The starting design was a 67-residue minibinder directed at a DUF4844 domain-containing protein from Caulobacteraceae.

Target sequence: MESYLIDPPADVIQRLDDLLATPKFAADGVLYSGIGDQVAREAAEAIVNAAIAKVRDIIGEPTNSTTVLEIFKAGLQRLDLMDTEDRERAACHIEEIMDCIGLESSQGLLNAFVYGFDVSDLAP

Starting binder: SNHKRFLKLPPEQIVYIIKEMKARGIKPPKKLLDYKERTIKKLKKLAKIMPDQKAIYNKQIKELKAV

Modelled complex:
């Protein structure tokens, strides 16, 4: 796992706060139907929001890429029983955190979470 | 820059990867097979929504079901 200092945008805290306010695992009106049970949706949302909050707590100081990836790994482990559609959506929410802070690669973590291994190893 | 983001596999890449794993004697993980089945369901829905593209989606479904 490659270790380097993250270089976040100047408005990183505002971006993370906006992301915290955005509903997670809600229907998008296109193909994703959302987690229908409200209690289950809120529990899953809380796990993603905890990852956002942990990143927010540390990103104001020099932050190593591996520290953030371990935060994501811990959050995704709590979501491991989700079905395929919800797993894909969780990966999208993690990518939104990455975009907020300028983290360019999950180093295979998201692919392994969705597919069971890093499919980029075999993709043409 | 794009270094290792989540790769949304198109139907033809799902087929290729499963065939390659089987050719190497590797059992495809359950999560990958579940992703294949979900892709089939999405293509069936798209075929109903976009009937002009139905033949393309049905061909993709047939190829996915064959692996």
């Amino acid at each position: 796992m490659e270790s380097y200092l993250i270089d976040p945008p100047a408005d990183v805290i505002q971006r993370l706060d906006d992301l915290l306010a955005t509903p997670k695992f809600a229907a998008d009106g296109v193909l994703y139907s959302g987690i229908g049970d409200q209690v289950a949706r809120e529990a899953a949302e809380a796990i993603v929001n905890a990852a956002i909050a942990k990143v927010r707590d540390i990103i104001g100081e020099p932050t190593n890429s591996t520290t953030v990836l371990e935060i994501f790994k811990a959050g995704l482990q709590r979501l491991d029983l989700m079905d395929t559609e919800d797993r894909e959506r969780a990966a999208c929410h993690i990518e939104e955190i990455m975009d907020c802070i300028g983290l360019e690669s999950s180093q295979g973590l998201l692919n392994a979470f969705v597919y069971g291994f890093d499919v980029s190893d075999l993709a043409p | 820059s794009n270094h290792k983001r989540f790769l949304k596999l198109p139907p033809e890449q799902i087929v290729y990867i499963i065939k390659e794993m089987k050719a190497r004697g590797i059992k495809p993980p359950k999560k990958l097979l579940d992703y294949k089945e979900r892709t089939i369901k999405k293509l069936k829905k798209l075929a109903k929504i976009m009937p002009d593209q139905k033949a393309i989606y049905n061909k993709q479904i047939k190829e996915l079901k064959a692996v």

The binder's N-terminal loop lay along the target, setting Phe6 against a largely hydrophobic patch and making hydrogen bonds through its backbone. Its first helix covered the target's C-terminal tail, while its second ran past target Tyr115 toward the acidic Glu85 and Glu88.

All structures and outcomes here come from a prediction model rather than measurement, so real binding may differ. Each variant was made from, and compared with, the best design so far, called the incumbent.

## His3→Asn

His3→Asn, in the binder's N-terminal loop, came out about level in the prediction and was not kept. Histidine had only grazed target Ser105, and asparagine did little more, brushing Ser105 and Ser120. With such light contact, there was probably little to gain or lose.

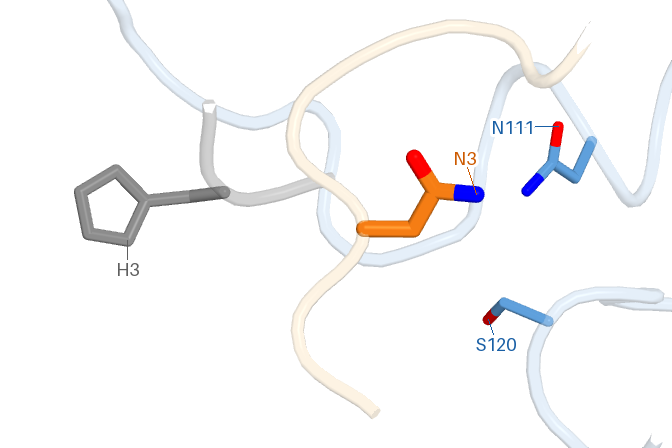
His3→Asn near target Asn111 and Ser120, with the old binder laid onto the new pose, the old side chain in gray, the new one in orange and target residues in blue. Each close-up shows one of several predicted models, with close polar atoms joined by dashes; the text follows the consensus of the predictions, so the two can differ.

## Gln13→Val

With Gln13→Val in the first helix, the modelled interface was essentially unchanged, and the incumbent stayed. Both side chains rested against target Pro124. That contact apparently had no strong preference between a polar amide and a small branched hydrocarbon.

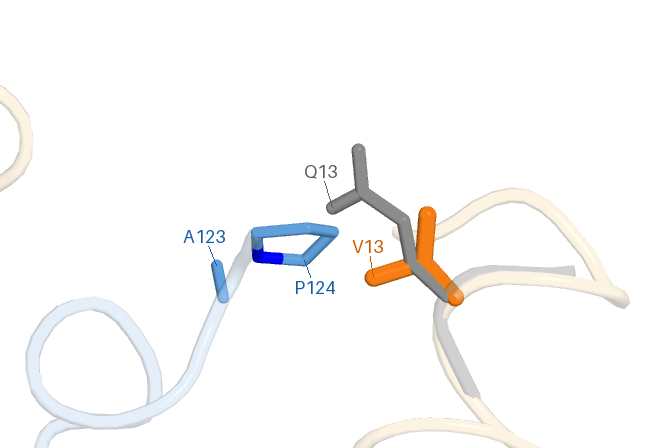
Gln13→Val beside target Ala123 and Pro124.

## Phe6→Arg

The loop substitution Phe6→Arg made the modelled interface deteriorate. The phenyl ring had nestled among target Glu88, Ala91, Leu110, Val114 and Tyr115, with the backbone hydrogen bonding to Glu95. Arginine gave up these contacts for a salt bridge with target Asp99, and neighbouring binder Leu7 lost its backbone bond to target Asn111. The new charge pair seems to have been poor compensation for vacating a hydrophobic patch.

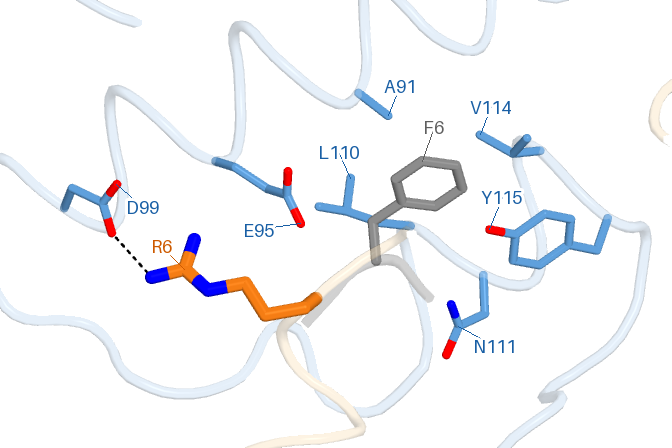
Phe6→Arg among target residues including Glu95, Asp99, Leu110 and Tyr115.

## Phe6→Ile/Ile17→Met

Phe6→Ile/Ile17→Met came out far behind in the prediction. Isoleucine at position 6 still touched target Glu95, Leu110 and Val114 but no longer reached Glu88, Ala91 or Tyr115. In the first helix, methionine met target Leu122 just as Ile17 had. The reduced coverage at position 6 is the more visible explanation, although the paired change leaves methionine's share unknown.

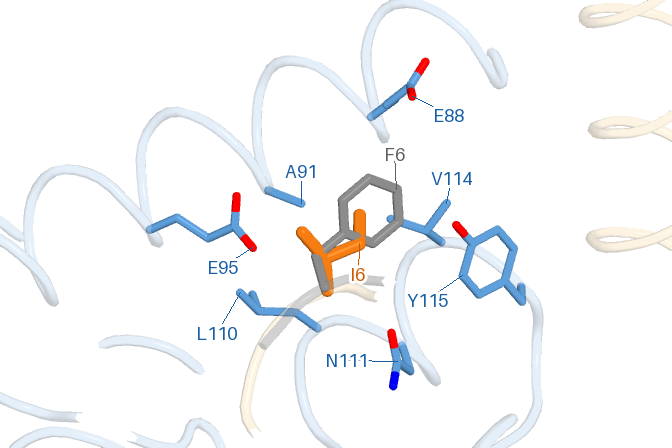
Phe6→Ile with target Glu88, Ala91, Leu110, Val114 and Tyr115 among the residues drawn.

## Arg24→His

The modelled interface deteriorated with Arg24→His. This first-helix arginine had only skimmed target Leu122, and histidine made no consistent contact with the target. So small a difference does not really explain the result.

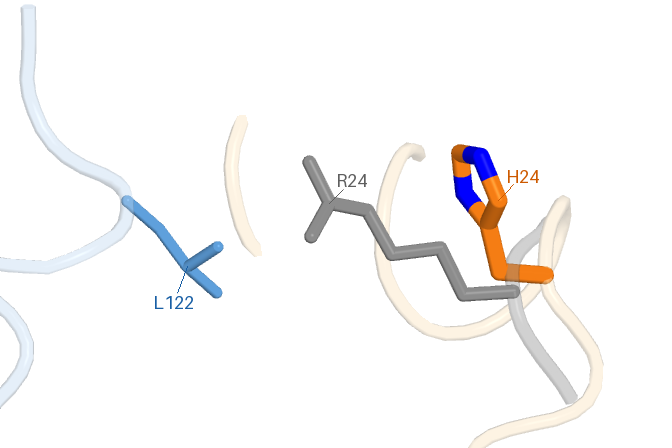
Arg24→His and target Leu122.

## Ile17→Leu

Ile17→Leu finished behind the incumbent in the prediction. Leucine kept the first helix's contact with target Leu122 and added Val119, while binder Lys4 gained a salt bridge with target Glu104. These gains leave the outcome unexplained, a reminder that additional contacts need not mean a better design.

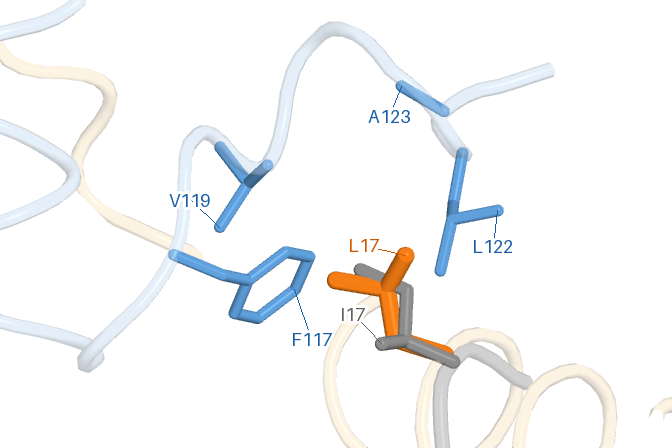
Ile17→Leu alongside target Phe117, Val119, Leu122 and Ala123.

## Lys4→His/Lys31→Trp

Combining Lys4→His/Lys31→Trp caused a large deterioration in the modelled interface. In the incumbent, loop residue Lys4 lay against target Ser105 and paired its backbone with that of Ser106. Lys31, in the second helix, formed a salt bridge with target Asp80 and leaned on Arg87, Tyr115 and Gly116. The variant could not be placed reliably on the target, so its contacts could not be read and neither substitution could be singled out.

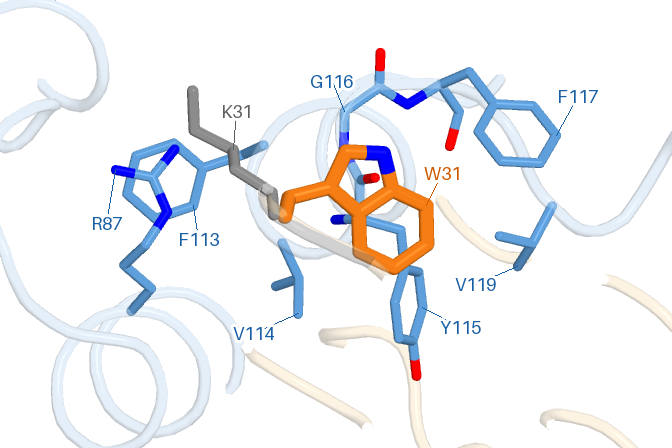
Lys31→Trp near target Arg87, Tyr115 and Gly116, with the variant laid onto the earlier design's pose.

## Phe6→Trp/Tyr35→Ser

The prediction put Phe6→Trp/Tyr35→Ser far behind. Tryptophan still reached target Ala91, Leu110 and Val114, but lost the contacts with Glu88 and Tyr115 and the backbone bond to Glu95. In the second helix, serine retained only target Tyr115, giving up tyrosine's contacts with Thr84 and Val114 and its hydrogen bond to Glu88. An oversized ring at one position and a missing ring at the other could both have contributed.

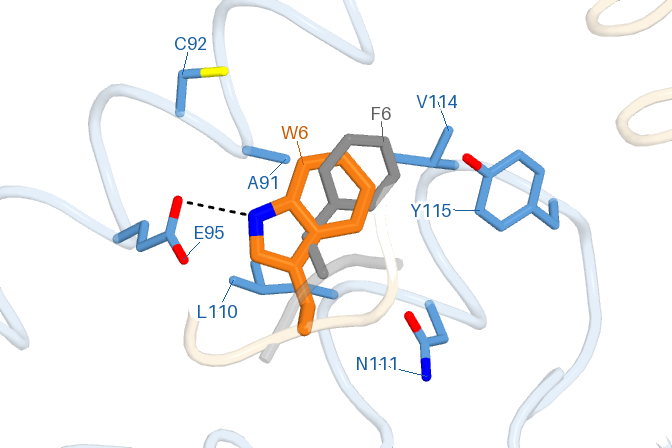
Phe6→Trp amid target residues including Ala91, Glu95, Leu110 and Val114.

## Phe6→Gln/Lys31→Arg

With Phe6→Gln/Lys31→Arg, the modelled interface deteriorated sharply. Glutamine preserved the backbone bond to target Glu95 but touched only Leu110 of the hydrophobic patch, and binder Leu9 lost its backbone bond to target Tyr115. Arginine kept lysine's contacts, including its proximity to the like-charged target Arg87, and added hydrogen bonds to the backbone of target Ala112 and Phe113. Losing the phenyl ring is the likelier cause, though the arginine was not tested alone.

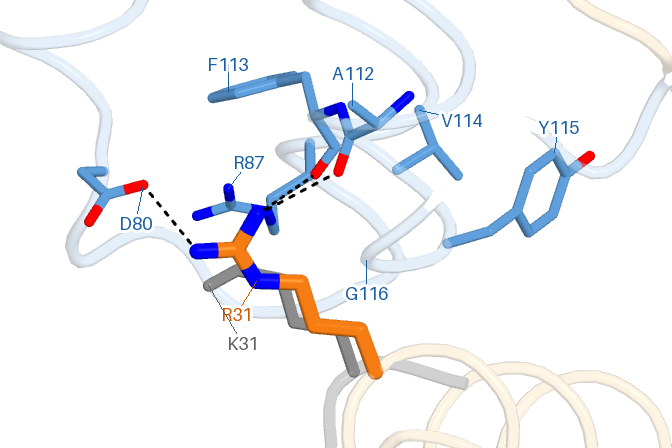
Lys31→Arg with target Asp80, Arg87 and the stretch from Ala112 to Gly116.

## Leu9→Val

Leu9→Val, in the loop before the first helix, came out behind in the prediction. Valine maintained the backbone bond to target Tyr115 and the contacts with Tyr115 and Val119. A shorter, beta-branched side chain may have fitted less snugly, but the contacts themselves showed no loss.

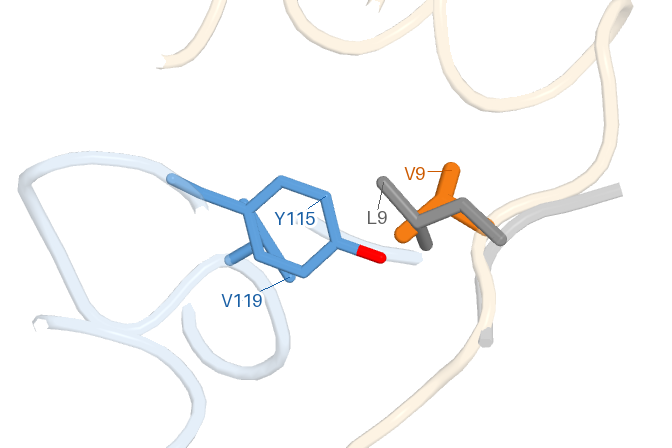
Leu9→Val next to target Tyr115 and Val119.

## Tyr35→Phe

Removing a hydroxyl through Tyr35→Phe made the modelled interface deteriorate. The ring still sat against target Thr84 and Tyr115 and touched Glu88, but the hydrogen bond to Glu88 and the contact with Val114 were gone. This suggests that tyrosine suited a boundary between nonpolar and acidic surface, offering a ring to one and a hydrogen bond donor to the other.

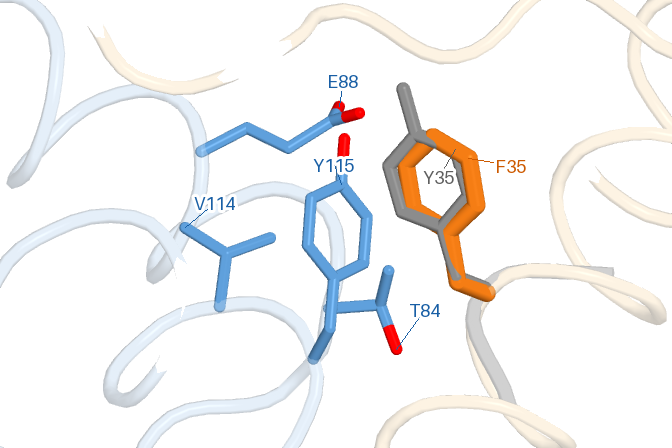
Tyr35→Phe among target Thr84, Glu88, Val114 and Tyr115.

## Lys4→Ile/Lys31→Phe

Lys4→Ile/Lys31→Phe fell far behind in the prediction. No dependable bound arrangement emerged, so it was unclear what became of Lys4's backbone pairing with target Ser106 or of the site beside target Asp80 that Lys31 had occupied. As with the earlier tryptophan, a bulky ring at position 31 may have been hard to accommodate, but position 4 changed on both occasions too.

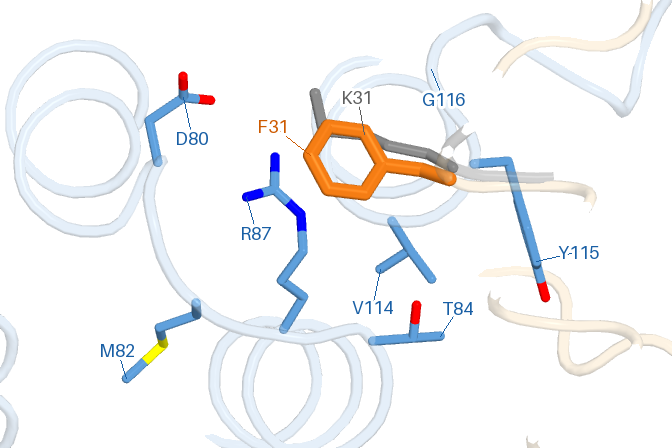
Lys31→Phe near target residues including Asp80, Arg87, Tyr115 and Gly116.

## Leu7→Ala

The modelled interface deteriorated when Leu7→Ala shortened this loop side chain. The backbone hydrogen bonds to target Asn111 and Tyr115 survived, but alanine could not reach Val119. Leucine's nonpolar bulk therefore seems to have added something beyond its backbone bonds.

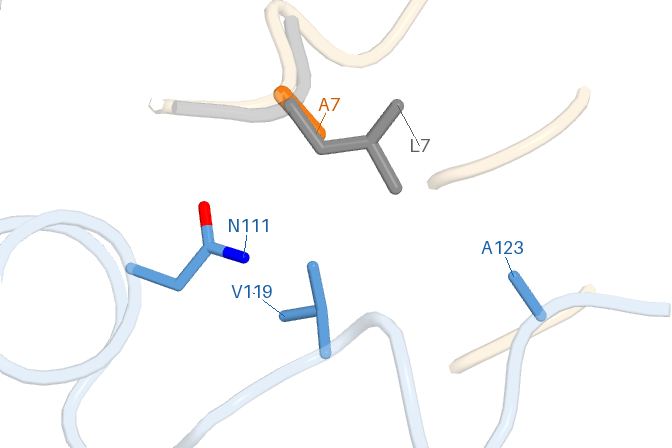
Leu7→Ala with target Asn111, Val119 and Ala123.

## Lys31→Asn/Arg38→Ser

Lys31→Asn/Arg38→Ser, both in the second helix, came out ahead in the prediction and became the incumbent. Asparagine stayed against target Tyr115 and Gly116, giving up both the salt bridge with Asp80 and the close approach to positively charged Arg87. Serine kept the contact with target Thr84 but not arginine's salt bridge with Glu85. Elsewhere, binder Tyr35 settled against target Glu88, and binder Leu46 met target Leu31.

Relieving repulsion near target Arg87 without introducing a bulky ring is a plausible reason, although neither substitution was isolated. In this combination, at least, those salt bridges were dispensable.

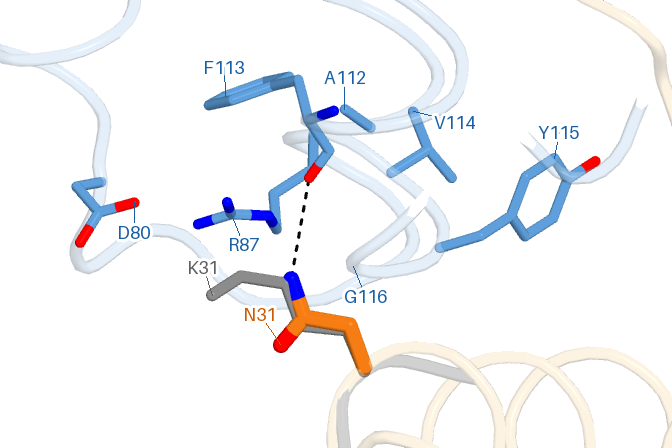
Lys31→Asn beside target Asp80, Arg87 and the segment from Ala112 to Gly116.

## Leu9→Trp

Made on the new incumbent, Leu9→Trp ended up behind in the prediction. Tryptophan retained leucine's interactions with target Tyr115 and Val119 and also reached Phe117, but binder Arg5 lost contact with target Met98. The large ring may have disturbed the loop. Together with the valine result, this pointed to a position that preferred leucine's size and shape.

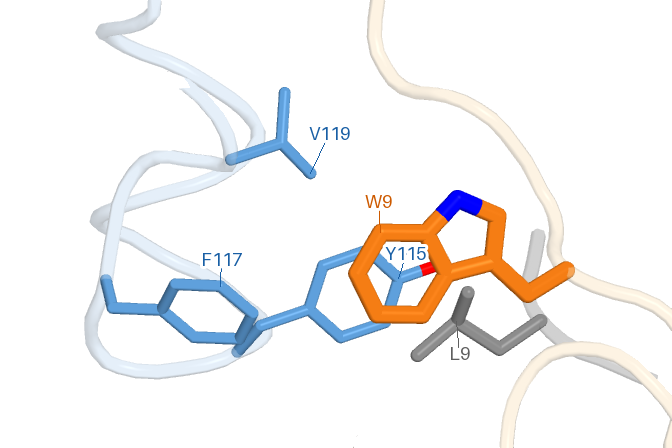
Leu9→Trp against target Tyr115, Phe117 and Val119.

## Lys4→Arg

Lys4→Arg left the modelled interface about as good as before and was not carried forward. In this incumbent, Lys4 no longer held any persistent contact with the target, whereas arginine showed the backbone pairing with target Ser106 seen in the starting design. That bond does not involve the side chain, and regaining it brought no clear advantage.

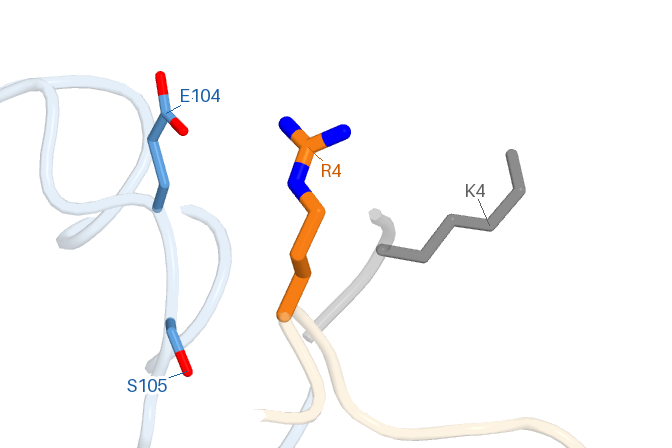
Lys4→Arg near target Glu104 and Ser105, with the old binder laid onto the new pose.

## Leu32→Phe

With Leu32→Phe in the second helix, the modelled interface improved, and the variant became the incumbent. Leucine's only steady contribution had been a backbone-to-backbone hydrogen bond with target Tyr115. Phenylalanine kept it and laid its ring against target Tyr115, Phe117 and Val119. Binder Ile17 also reached target Val119, and binder Lys4 gained a backbone bond to target Ser106. The ring probably filled out an aromatic, hydrophobic cluster that leucine had left incomplete.

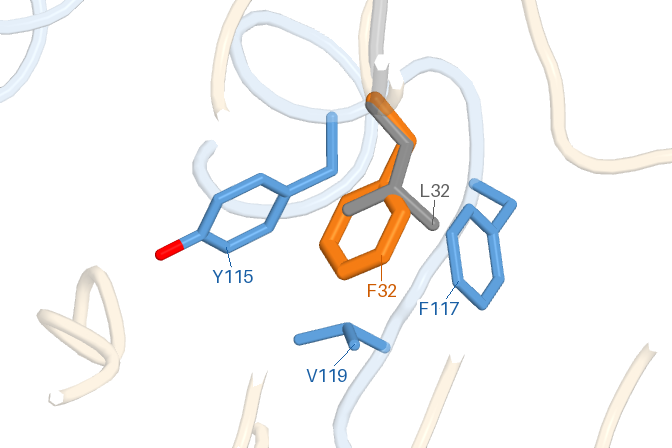
Leu32→Phe with target Tyr115, Phe117 and Val119.

## The final design and its lessons

The best design overall carried Lys31→Asn/Leu32→Phe/Arg38→Ser. It came out far ahead of the start in the prediction, with a confidently modelled interface.

Final binder: SNHKRFLKLPPEQIVYIIKEMKARGIKPPKNFLDYKESTIKKLKKLAKIMPDQKAIYNKQIKELKAV

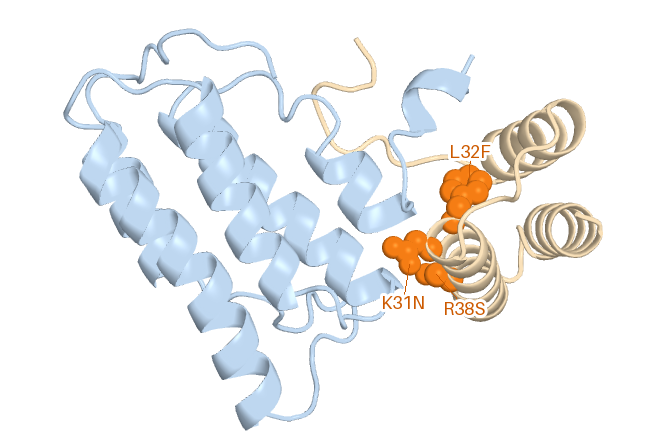
The whole final complex, with the target in pale blue, the binder in pale orange and the side chains that differ from the start as orange spheres.

For this target, the predictions favored a binder that surrounds target Tyr115 with well-fitted aromatic and aliphatic side chains. That meant phenylalanine at binder position 6 for the patch around target Ala91, Leu110 and Val114, phenylalanine at 32 for target Phe117 and Val119, and tyrosine at 35 to hydrogen bond with target Glu88. Leucine was preferred at binder positions 7 and 9, whose backbones also tied the loop to the target. Isoleucine at 17 and arginine at 24 were favored for less evident reasons, while positions 3, 4 and 13 tolerated the single substitutions tried.

Along the second helix, the predictions favored small, neutral polar residues at 31 and 38, taken as a pair. Charge pairing remained further along, where binder Lys41 and Lys42 met target Glu85 and Glu88 in the final model. The predictions argued against trading the ring at position 6 for a salt bridge, shortening Leu7, resizing Leu9, removing the hydroxyl of Tyr35, or combining a bulky aromatic at 31 with the loss of Lys4.